Mutations in a minibinder against an SGNH hydrolase-type esterase

The target is an SGNH hydrolase-type esterase domain-containing protein from Rhodospirillales.

Target sequence: MKRVCFVGASTVEGQGDENSLGWPGRLAALERQTGRAFIPYNLGVRGQTLREIRARAKAECAARIQDPKSDLIVLGTGMNDLARIGTGAFRTPQRRTLADFTQLVEELAALAPLIVVGPFPVFEPKMPFHSAVSGMNFDFKNQDIEEAAENYAKICAARQMPYLNLFQPLSSDPDYMAGLQANDGLHSNGAGYQAIAGKLHVWHPWRTSAR

Starting binder sequence: SPEAFLFNLLAGMDDEDLDDHLEQAYDAGLDNVPDYLRRVLADMDDEDAVARIVRRAERVVDRRRR

This is the structural model for those sequences.
């Protein structure tokens, strides 16, 4: 049975999902129903930037990958680098975000086949997001997220890495957007994570990934 | 705390990244970036790190005034 490592931050972890599955667990359930069962490893950690993810992702995936020819890594880019903080600046300078993303993609692709899922839109009327852990207010703008999604796409295309841009599809998905509104504007609910899983489930590179 | 988070973030940046962040803060319209940082970071234990951050902010302001 194929192993899949899901790497990322809170949106991979499934923060906001009342059933604690997130889209990785919901995707695993959808695939089991179609005879494509796999072993999911949810490696999402809330609040992490791409640099923080990079510090652990290689070791965590290496511990779980058993067959680097058929096992898979799925990277969710998340949005934490794109948070505007009290200075008004990005938590991570944009040049550093793109460098960290590039290095992370290259390091993970060296371990096993890699596919990438871009960042998700927020519900801006509920911004800023208040982090209970740090006490910070993180302000997210959909214009910044959309620009980052396009930059990640270019980096992936240059490396022939499959990239799923869900920014526009999720911006118009009623379950995803209602979930953001029901929660904190940044993290959707179970119905929203189910919508994300459904879009990945039918995505051709996922259907044909190392199986 | 938010002050401790901001301090740890900025103190952990190398000079290039720190300058980039501080340039963005200036561009975002933060009035008097050095004074803001002196106020917000006033209670941090690492006086040398705070001084470095404030000094880099002063350099950014000086470059931008030209």
């Amino acid at each position: 049975m194929k192993r899949v490592c899901f790497v990322g931050a809170s949106t991979v972890e499934g923060q906001g999902d009342e059933n604690s599955l997130g889209w990785p667990g919901r995707l695993a359930a959808l695939e089991r129903q179609t005879g494509r069962a796999f072993i999911p490893y949810n490696l999402g950690v809330r609040g992490q930037t791409l640099r923080e993810i990079r510090a652990r992702a290689k070791a965590e995936c290496a511990a779980r990958i058993q067959d680097p020819k058929s096992d898979l890594i799925v990277l969710g880019t998340g949005m934490n680098d794109l948070a505007r903080i009290g200075t008004g600046a990005f938590r991570t300078p944009q040049r550093r975000t793109l460098a960290d993303f590039t290095q992370l993609v290259e390091e993970l692709a060296a371990l096993a086949p890699l596919i990438v899922v871009g960042p998700f839109p927020v519900f801006e009327p509920k911004m800023p997001f208040h982090s209970a852990v740090s006490g910070m207010n993180f302000d997210f703008k959909n214009q910044d997220i959309e620009e980052a999604a396009e930059n990640y796409a270019k980096i992936c295309a240059a490396r022939q890495m499959p990239y799923l841009n869900l920014f526009q599809p999720l911006s118009s998905d009623p379950d995803y957007m209602a979930g953001l509104q029901a929660n904190d504007g940044l993290h959707s609910n179970g119905a929203g994570y189910q919508a994300i899983a459904g879009k990945l489930h039918v995505w051709h590179p996922w259907r044909t990934s190392a199986r | 705390s938010p002050e401790a988070f901001l301090f740890n973030l900025l103190a952990g940046m190398d000079d290039e990244d720190l300058d980039d962040h501080l340039e963005q803060a200036y561009d975002a319209g933060l009035d008097n970036v050095p004074d803001y940082l002196r106020r917000v970071l006033a209670d941090m234990d690492d006086e040398d790190a705070v001084a470095r951050i404030v000094r880099r902010a002063e350099r950014v302001v000086d470059r931008r005034r030209r």

All structures and binding effects described here are computed predictions, not measurements.

The first trial puts phenylalanine in place of His21 in the binder's second helix. The histidine lies against the target's Ile85 and Ala89 and hydrogen bonds to its Thr87 and the backbone of its Phe90. As a variant of the starting design, this is predicted to be a weaker binder. The new ring rests on the target's Ile85, Thr87 and Ala89 but cannot form hydrogen bonds, a trade that seems not to pay in this setting. The starting design remains the template, the best design so far and the one to which mutations are made.

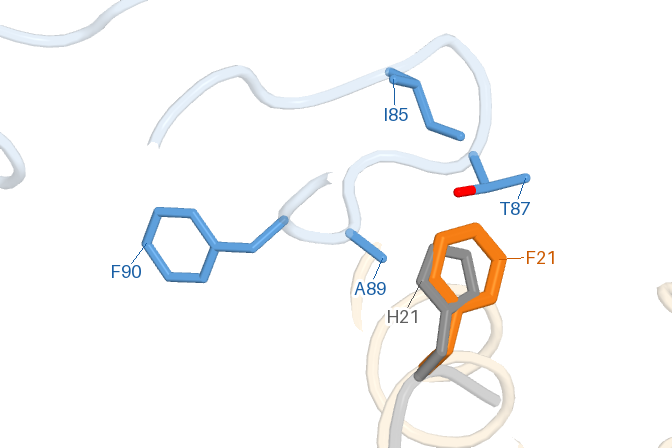
Phenylalanine in place of His21 near the target's Ile85, Thr87, Ala89 and Phe90, with the old side chain gray, the new one orange and target residues blue. In every panel, a dashed line is a polar contact in that particular model; the discussion ignores those that don't recur across predictions.

The next trial puts glutamate in place of Asp17, also in the second helix, which touches the target's Pro93 and forms a salt bridge with its Arg96. The predicted effect is favorable for binding, and the variant becomes the template. Glutamate keeps both contacts, while the binder's Gly12 backbone gains a hydrogen bond to the target's Arg96 and the binder's Met13 reaches the target's Pro93. The longer acid may let this stretch settle differently without giving up its charge pairing.

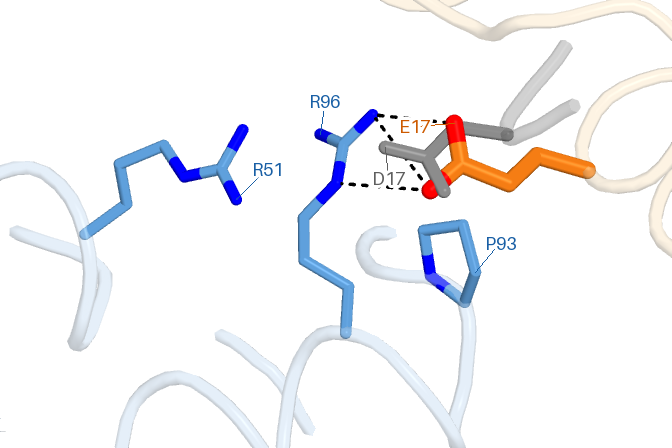
Glutamate in place of Asp17, with the target's Arg51, Pro93 and Arg96.

Trial 3 combines serine in place of Ala25, asparagine in place of Leu30 and glutamine in place of Val40. Ala25 in the second helix and Leu30 in the following loop both touch the target's Thr87, while Val40 in the third helix has no lasting target contact. The substitutions enhance predicted affinity, and all three enter the template. Ser25 and Asn30 each hydrogen bond to the backbone of the target's Thr87, and Gln40 stays off the interface. The binder's Leu9 and Tyr36 also pick up the target's Ile85 and Gly86, respectively. Small polar side chains plausibly suit this exposed loop backbone, though no one mutation can be credited.

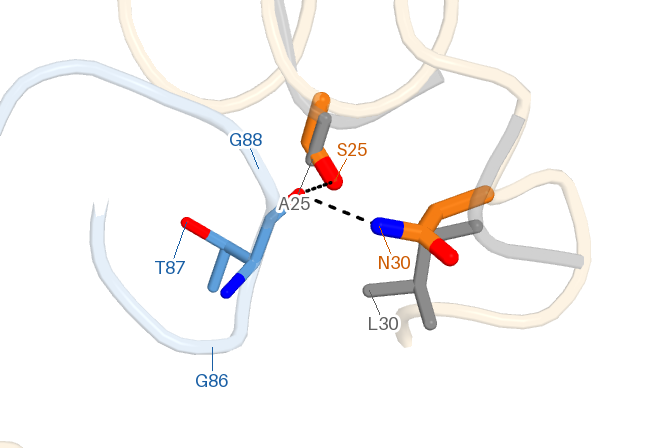
Serine in place of Ala25 and asparagine in place of Leu30, with the target's Gly86, Thr87 and Gly88.

Trial 4 places glutamine at Leu9, aspartate at Glu16 and glutamine at Leu37. Leu9, in the first helix, sits against the target's Ile85 and Arg91, Glu16 pairs with its Arg95, and Leu37 only grazes its Thr87. The set is a large predicted loss for binding, and the template stays. Gln9 hardly reaches the target's Arg91, the shorter Asp16 loses the salt bridge, and Gln37 remains marginal. The binder's Tyr36 also leaves the target's Gly86. Replacing two leucines with polar residues could cost both interface packing and support between the helices.

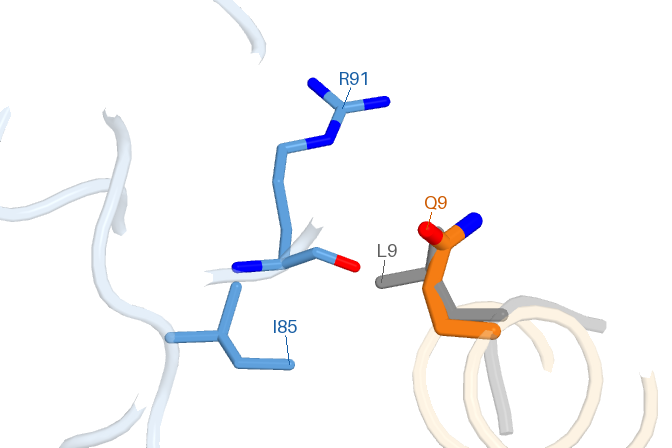
Glutamine in place of Leu9, with the target's Ile85 and Arg91.

Trial 5 has threonine in place of Leu9, lysine in place of Glu17 and threonine in place of Ser25. The old residues contact, in turn, the target's Ile85 and Arg91, its Pro93 and Arg96, and its Thr87. This variant is predicted to be a much weaker binder than the template and is dropped. It has no reliable bound arrangement, so new contacts cannot be read. A positive lysine facing the target's Arg96 is one suspect, alongside the shortened side chain at position 9 and the added branch at 25.

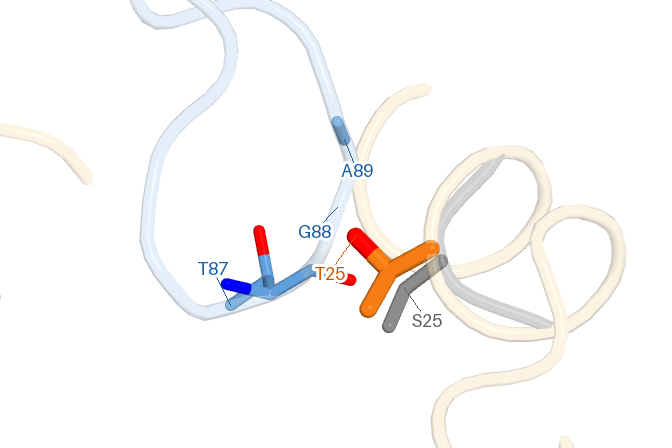
Threonine in place of Ser25, laid onto the earlier design's pose, with the target's Thr87, Gly88 and Ala89.

Trial 6 introduces asparagine in place of Ser25, phenylalanine in place of Ala28 and lysine in place of Leu37. Ser25 hydrogen bonds to the backbone of the target's Thr87, Ala28 lies on its Gly88, and Leu37 brushes its Thr87. The computed effect is strongly unfavorable for binding, so the template is unchanged. The variant cannot be placed on the target with confidence. Larger side chains at 25 and 28 may crowd the target loop, and lysine may disturb the third helix.

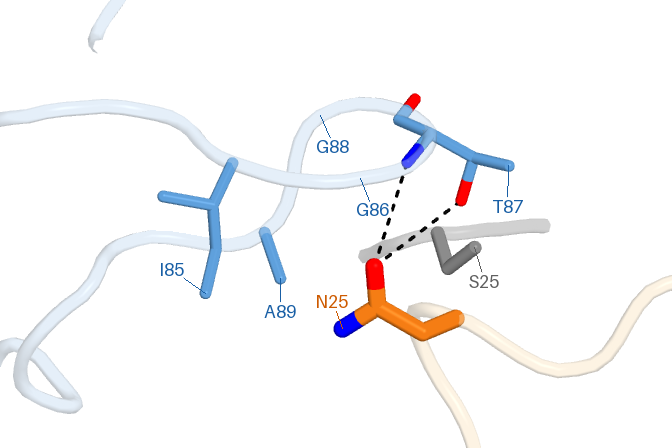
Asparagine in place of Ser25, with the target loop from Ile85 to Ala89.

Trial 7 puts glutamine in place of Ala4, aspartate in place of Gln24 and arginine in place of Tyr36. Ala4 has no regular target partner, Gln24 touches the target's Ala89 and hydrogen bonds to the backbone of its Phe90, and Tyr36 rests on its Gly86. The substitutions sharply reduce predicted affinity and are not kept. Gln4 remains clear of the target, Asp24 keeps only the contact with Ala89, and Arg36 scarcely meets Gly86. The binder's Pro2, Leu9 and His21 lose the target's Met136, Ile85 and Thr87, respectively. Such scattered losses suggest a general loosening that cannot be assigned to one mutation.

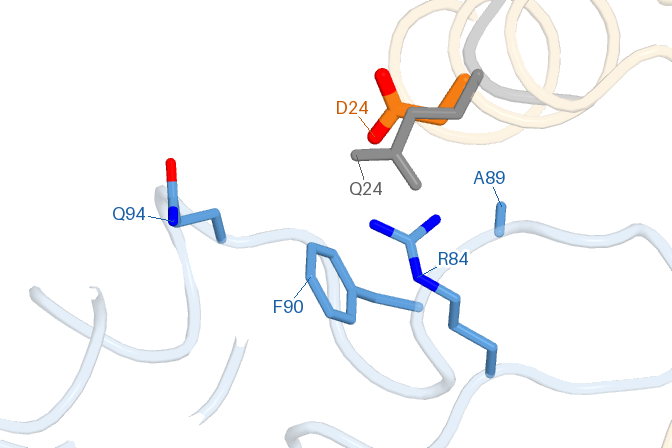
Aspartate in place of Gln24, with the target's Arg84, Ala89, Phe90 and Gln94.

Trial 8 tests phenylalanine in place of Ala28 alone, where the methyl group meets the target's Gly88. The mutation is a predicted loss for binding, and the template stands. The ring lies against the target's Arg84 instead of Gly88, suggesting that the close approach to the glycine suits a small residue. The loss is milder than in trial 6, so the other mutations probably contributed there.

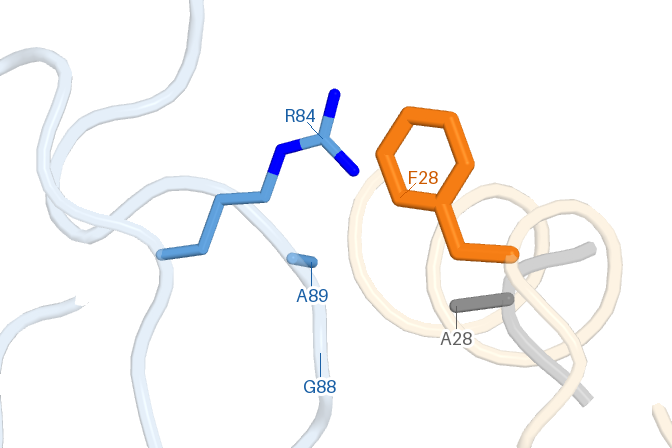
Phenylalanine in place of Ala28, with the target's Arg84, Gly88 and Ala89.

Trial 9 combines arginine in place of Glu16, aspartate in place of Glu17 and phenylalanine in place of His21. The glutamates pair with the target's Arg95 and Arg96, respectively, and His21 packs and hydrogen bonds along the target loop from Ile85 to Phe90. The variant is predicted to be a stronger binder and becomes the template. Arg16 lies against the target's Arg95 despite their like charges, Asp17 now bridges both target arginines, and Phe21 covers the target's Ile85, Thr87 and Ala89. The binder's Asp20 gains the target's Pro93, and Ser25 shifts its hydrogen bond from the backbone of the target's Thr87 to the side chain. The binder's Leu9 loses the target's Ile85, and Gly12 loses its bond to the target's Arg96.

Phenylalanine at 21 was unfavorable alone, and aspartate at 17 undoes an earlier gain, so context evidently matters. Perhaps removing the acid at 16 frees the target's Arg95 to pair with Asp17, but the trial does not separate the effects.

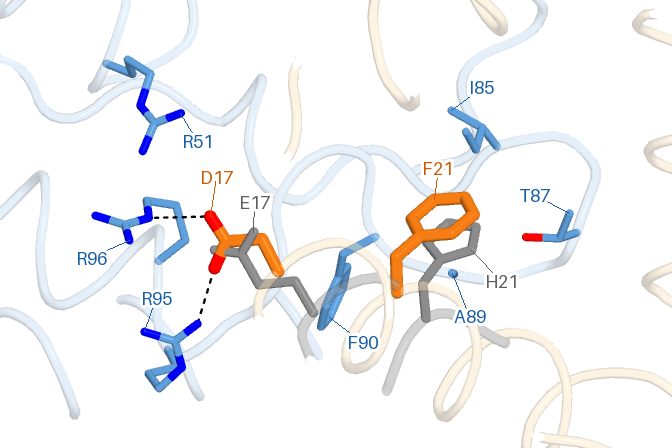
Phenylalanine in place of His21 and aspartate in place of Glu17, with target residues including Ile85, Thr87, Ala89, Arg95 and Arg96.

Trial 10 has tyrosine in place of Phe21, methionine in place of Gln24 and alanine in place of Gln40. Phe21 covers the target's Ile85, Thr87 and Ala89, Gln24 touches its Ala89 and Phe90 and bonds to the latter's backbone, and Gln40 is off the interface. The predicted effect is unfavorable for binding, and the mutations are discarded. Tyr21 adds contact with the target's Phe90 and a hydrogen bond to its Thr87, Met24 keeps the packing without the hydrogen bond, and Ala40 stays away. With both gains and losses, the contacts do not clearly explain the result.

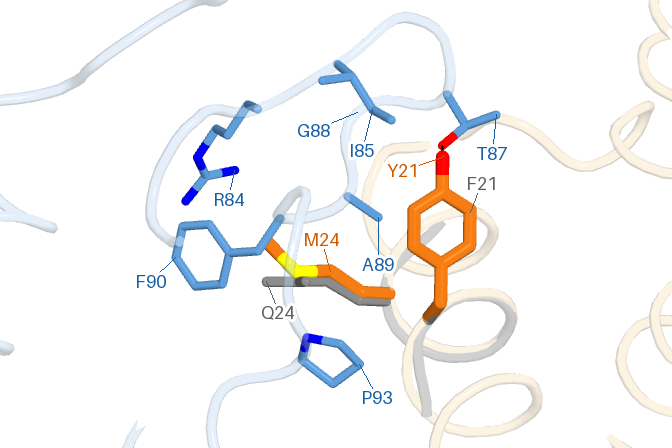
Tyrosine in place of Phe21 and methionine in place of Gln24, with target residues including Ile85, Thr87, Ala89 and Phe90.

Trial 11 places leucine at Pro2, arginine at Phe5 and asparagine at Ala28. In the first helix, Pro2 touches the target's Gly135 and Met136, and Phe5 nestles among its Arg91, Ser134, Met136 and Phe138. Ala28 lies on the target's Gly88. The substitutions greatly reduce predicted affinity, leaving the template as it is. No dependable complex emerges. Arginine at 5 would bring a positive charge into a largely nonpolar patch beside the target's Arg91, a plausible cause, though the other mutations may contribute.

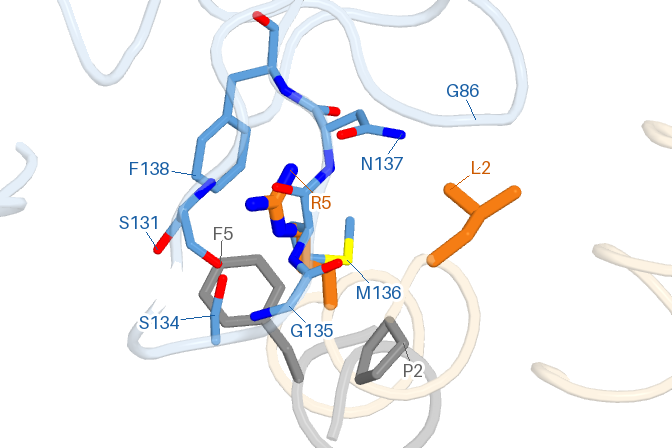
Arginine in place of Phe5 and leucine in place of Pro2, laid onto the earlier design's pose, with target residues including Ser134, Gly135, Met136 and Phe138.

Trial 12 puts aspartate in place of both Asn8 and Gln24, and glycine in place of Ala49 in the fourth helix. Only Gln24 has steady target contacts, with Ala89 and Phe90. The set is predicted to be about binding-neutral and is not carried forward. Asp24 retains the target's Ala89 but loses Phe90 and the backbone hydrogen bond, while the other two positions stay out of contact. That bond appears dispensable here, which hints that the loss in trial 7 owed more to the mutations at 4 or 36, although the template differed.

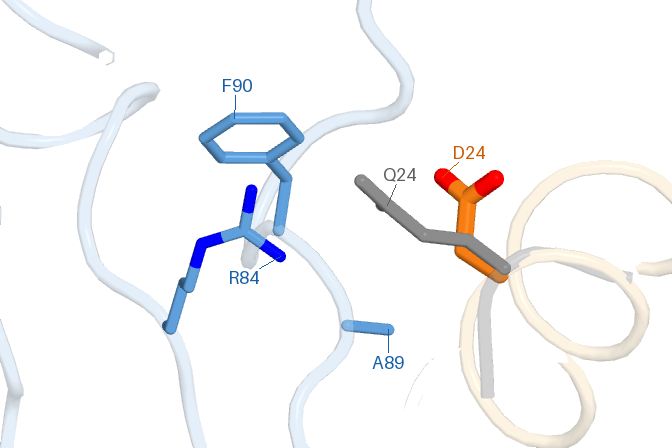
Aspartate in place of Gln24, with the target's Arg84, Ala89 and Phe90.

Trial 13 is tyrosine in place of Asp20, a second-helix residue that touches the target's Pro93 and forms a salt bridge with its Arg95. As a variant of the template, it is predicted to be a far weaker binder and is set aside. Tyrosine still meets the proline but cannot supply the salt bridge, and the binder's Asp17 shifts its packing from the target's Arg96 to Pro93. The negative charge at 20 probably matters, though the ring's bulk may also hurt.

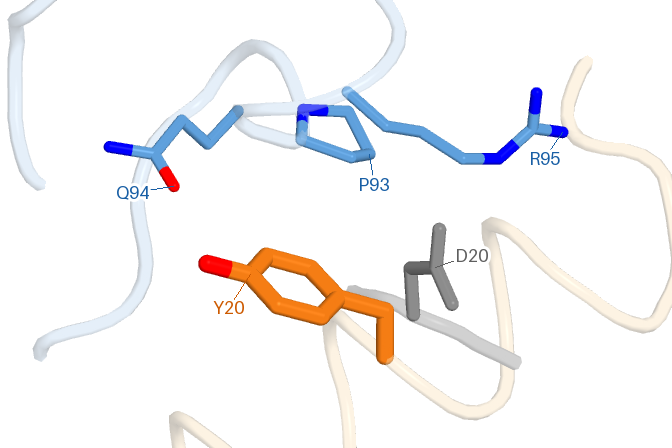
Tyrosine in place of Asp20, with the target's Pro93, Gln94 and Arg95.

Trial 14 is leucine in place of Phe5, whose ring contacts the target's Arg91, Ser134, Met136 and Phe138. The computed effect is strongly unfavorable for binding, and Phe5 stays. Leucine reaches only the target's Met136. The binder's Leu9 also loses the target's Arg91, and Asp17 moves toward the target's Pro93, losing its packing and salt bridge with Arg96. Nonpolar character alone seems insufficient, and the broad ring may help position the rest of the binder.

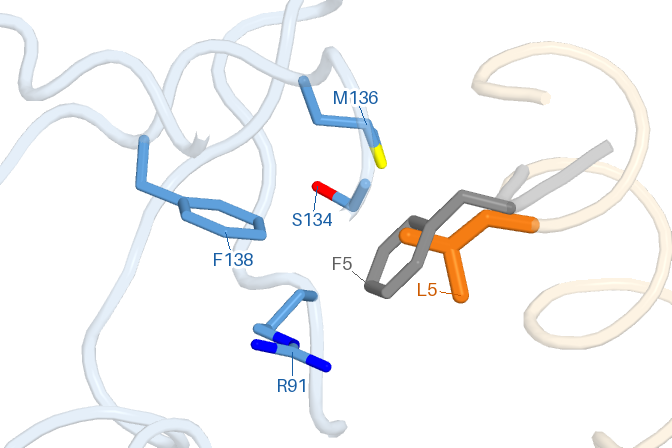
Leucine in place of Phe5, with the target's Arg91, Ser134, Met136 and Phe138.

Trial 15 is asparagine in place of Arg16, which lies against the target's like-charged Arg95. The substitution is roughly neutral for predicted affinity, and the template keeps arginine. Asn16 only skims the target's Arg95. Lost packing may offset relieved repulsion, or the position may contribute little. Either way, arginine itself seems unnecessary for the gain in trial 9.

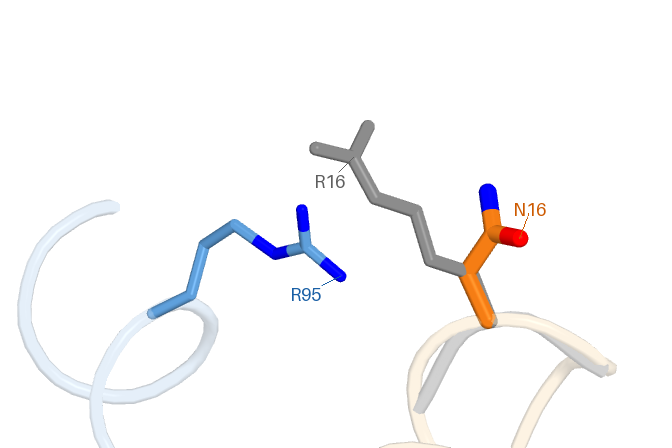
Asparagine in place of Arg16, with the target's Arg95.

Trial 16 has aspartate in place of Phe5 and glutamine in place of both Arg16 and Asp17. Phe5 occupies the patch around the target's Met136 and Phe138, Arg16 touches its Arg95, and Asp17 pairs with its Arg95 and Arg96. The combination is a large predicted loss for binding and is dropped. Its placement is too uncertain to give contacts. Removing both the ring at 5 and the charge at 17 probably weakens two separate anchors.

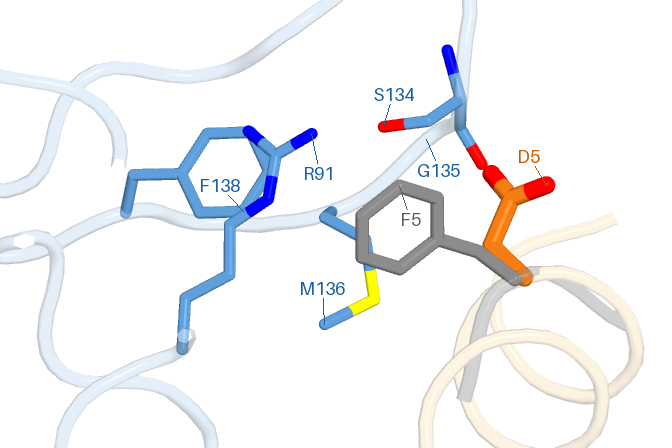
Aspartate in place of Phe5, laid onto the earlier design's pose, with the target's Arg91, Ser134, Gly135, Met136 and Phe138.

Trial 17 puts tyrosine in place of Pro2, isoleucine in place of Phe5 and tryptophan in place of Asp17. Pro2 and Phe5 share the target strand around Met136, while Asp17 bridges the target's Arg95 and Arg96. The variant is predicted to be a much weaker binder, and the template holds. Again no trustworthy binding position is found. Isoleucine may fall short as leucine did, and tryptophan cannot form salt bridges, but their shares and that of Tyr2 are unknown.

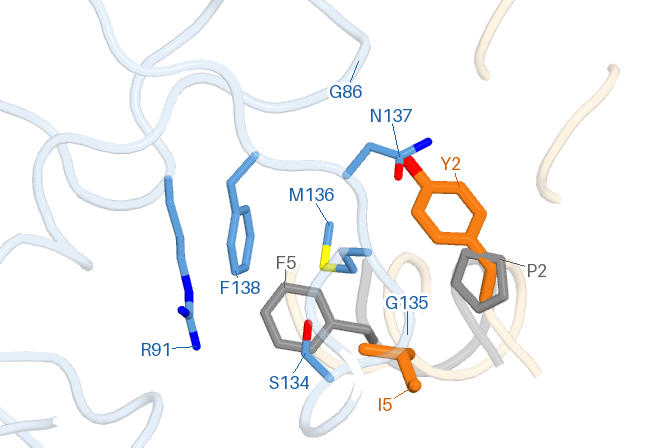
Isoleucine in place of Phe5 and tyrosine in place of Pro2, with target residues including Arg91, Gly135, Met136 and Phe138.

Trial 18 is glutamine alone in place of Phe5, the ring set among the target's Arg91, Ser134, Met136 and Phe138. The predicted effect is strongly unfavorable for binding, and the mutation is not kept. Glutamine touches the target's Ser134 and Met136 but misses Arg91 and Phe138. As with leucine, the likely deficit is a flat aromatic surface wide enough to span the patch.

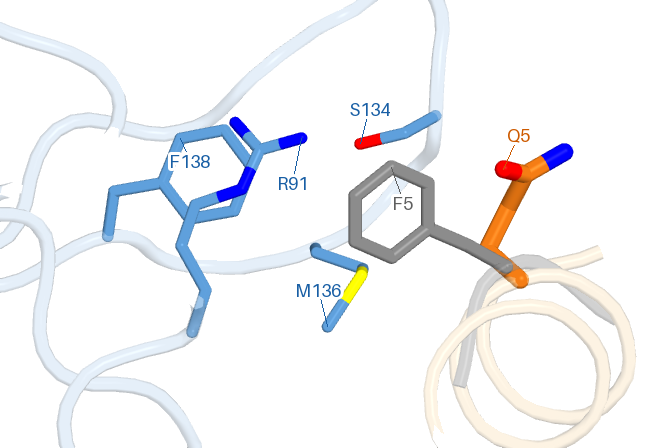
Glutamine in place of Phe5, with the target's Arg91, Ser134, Met136 and Phe138.

The best design overall is the template from trial 9, with a confidently modelled interface and far better predicted binding than the start. It carries Arg16, Phe21, Ser25, Asn30 and Gln40, with position 17 back at its original aspartate.

Final binder sequence: SPEAFLFNLLAGMDDRDLDDFLEQSYDAGNDNVPDYLRRQLADMDDEDAVARIVRRAERVVDRRRR

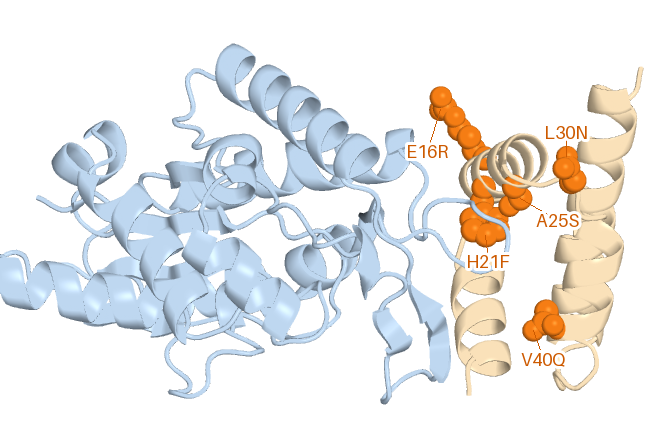
The whole final complex, with the target pale blue, the binder pale orange and the side chains that differ from the start as orange spheres.

The predictions favor a binder that holds three parts of this target. The patch formed by the target's Arg91, Ser134, Met136 and Phe138 wants phenylalanine at binder position 5, where every replacement tried, alone or in combination, fares far worse. The binder's Pro2 and Leu9 flank that ring, though neither was changed alone. The target's Arg95 and Arg96 favor acids at binder positions 17 and 20, while position 16 accepts arginine or asparagine about equally.

Along the target loop from Ile85 to Phe90, the predictions favor a ring at binder position 21, with the merit of phenylalanine depending on its neighbors, a small hydrogen-bonding serine at 25 and a small alanine at 28. Asn30 arrived with an improvement but has no steady target contact in the final model, and position 24 can tolerate aspartate. The changes to avoid, on these predictions, are losing the ring at 5, removing the negative charge at 17 or 20, and putting bulk against the target's Gly88.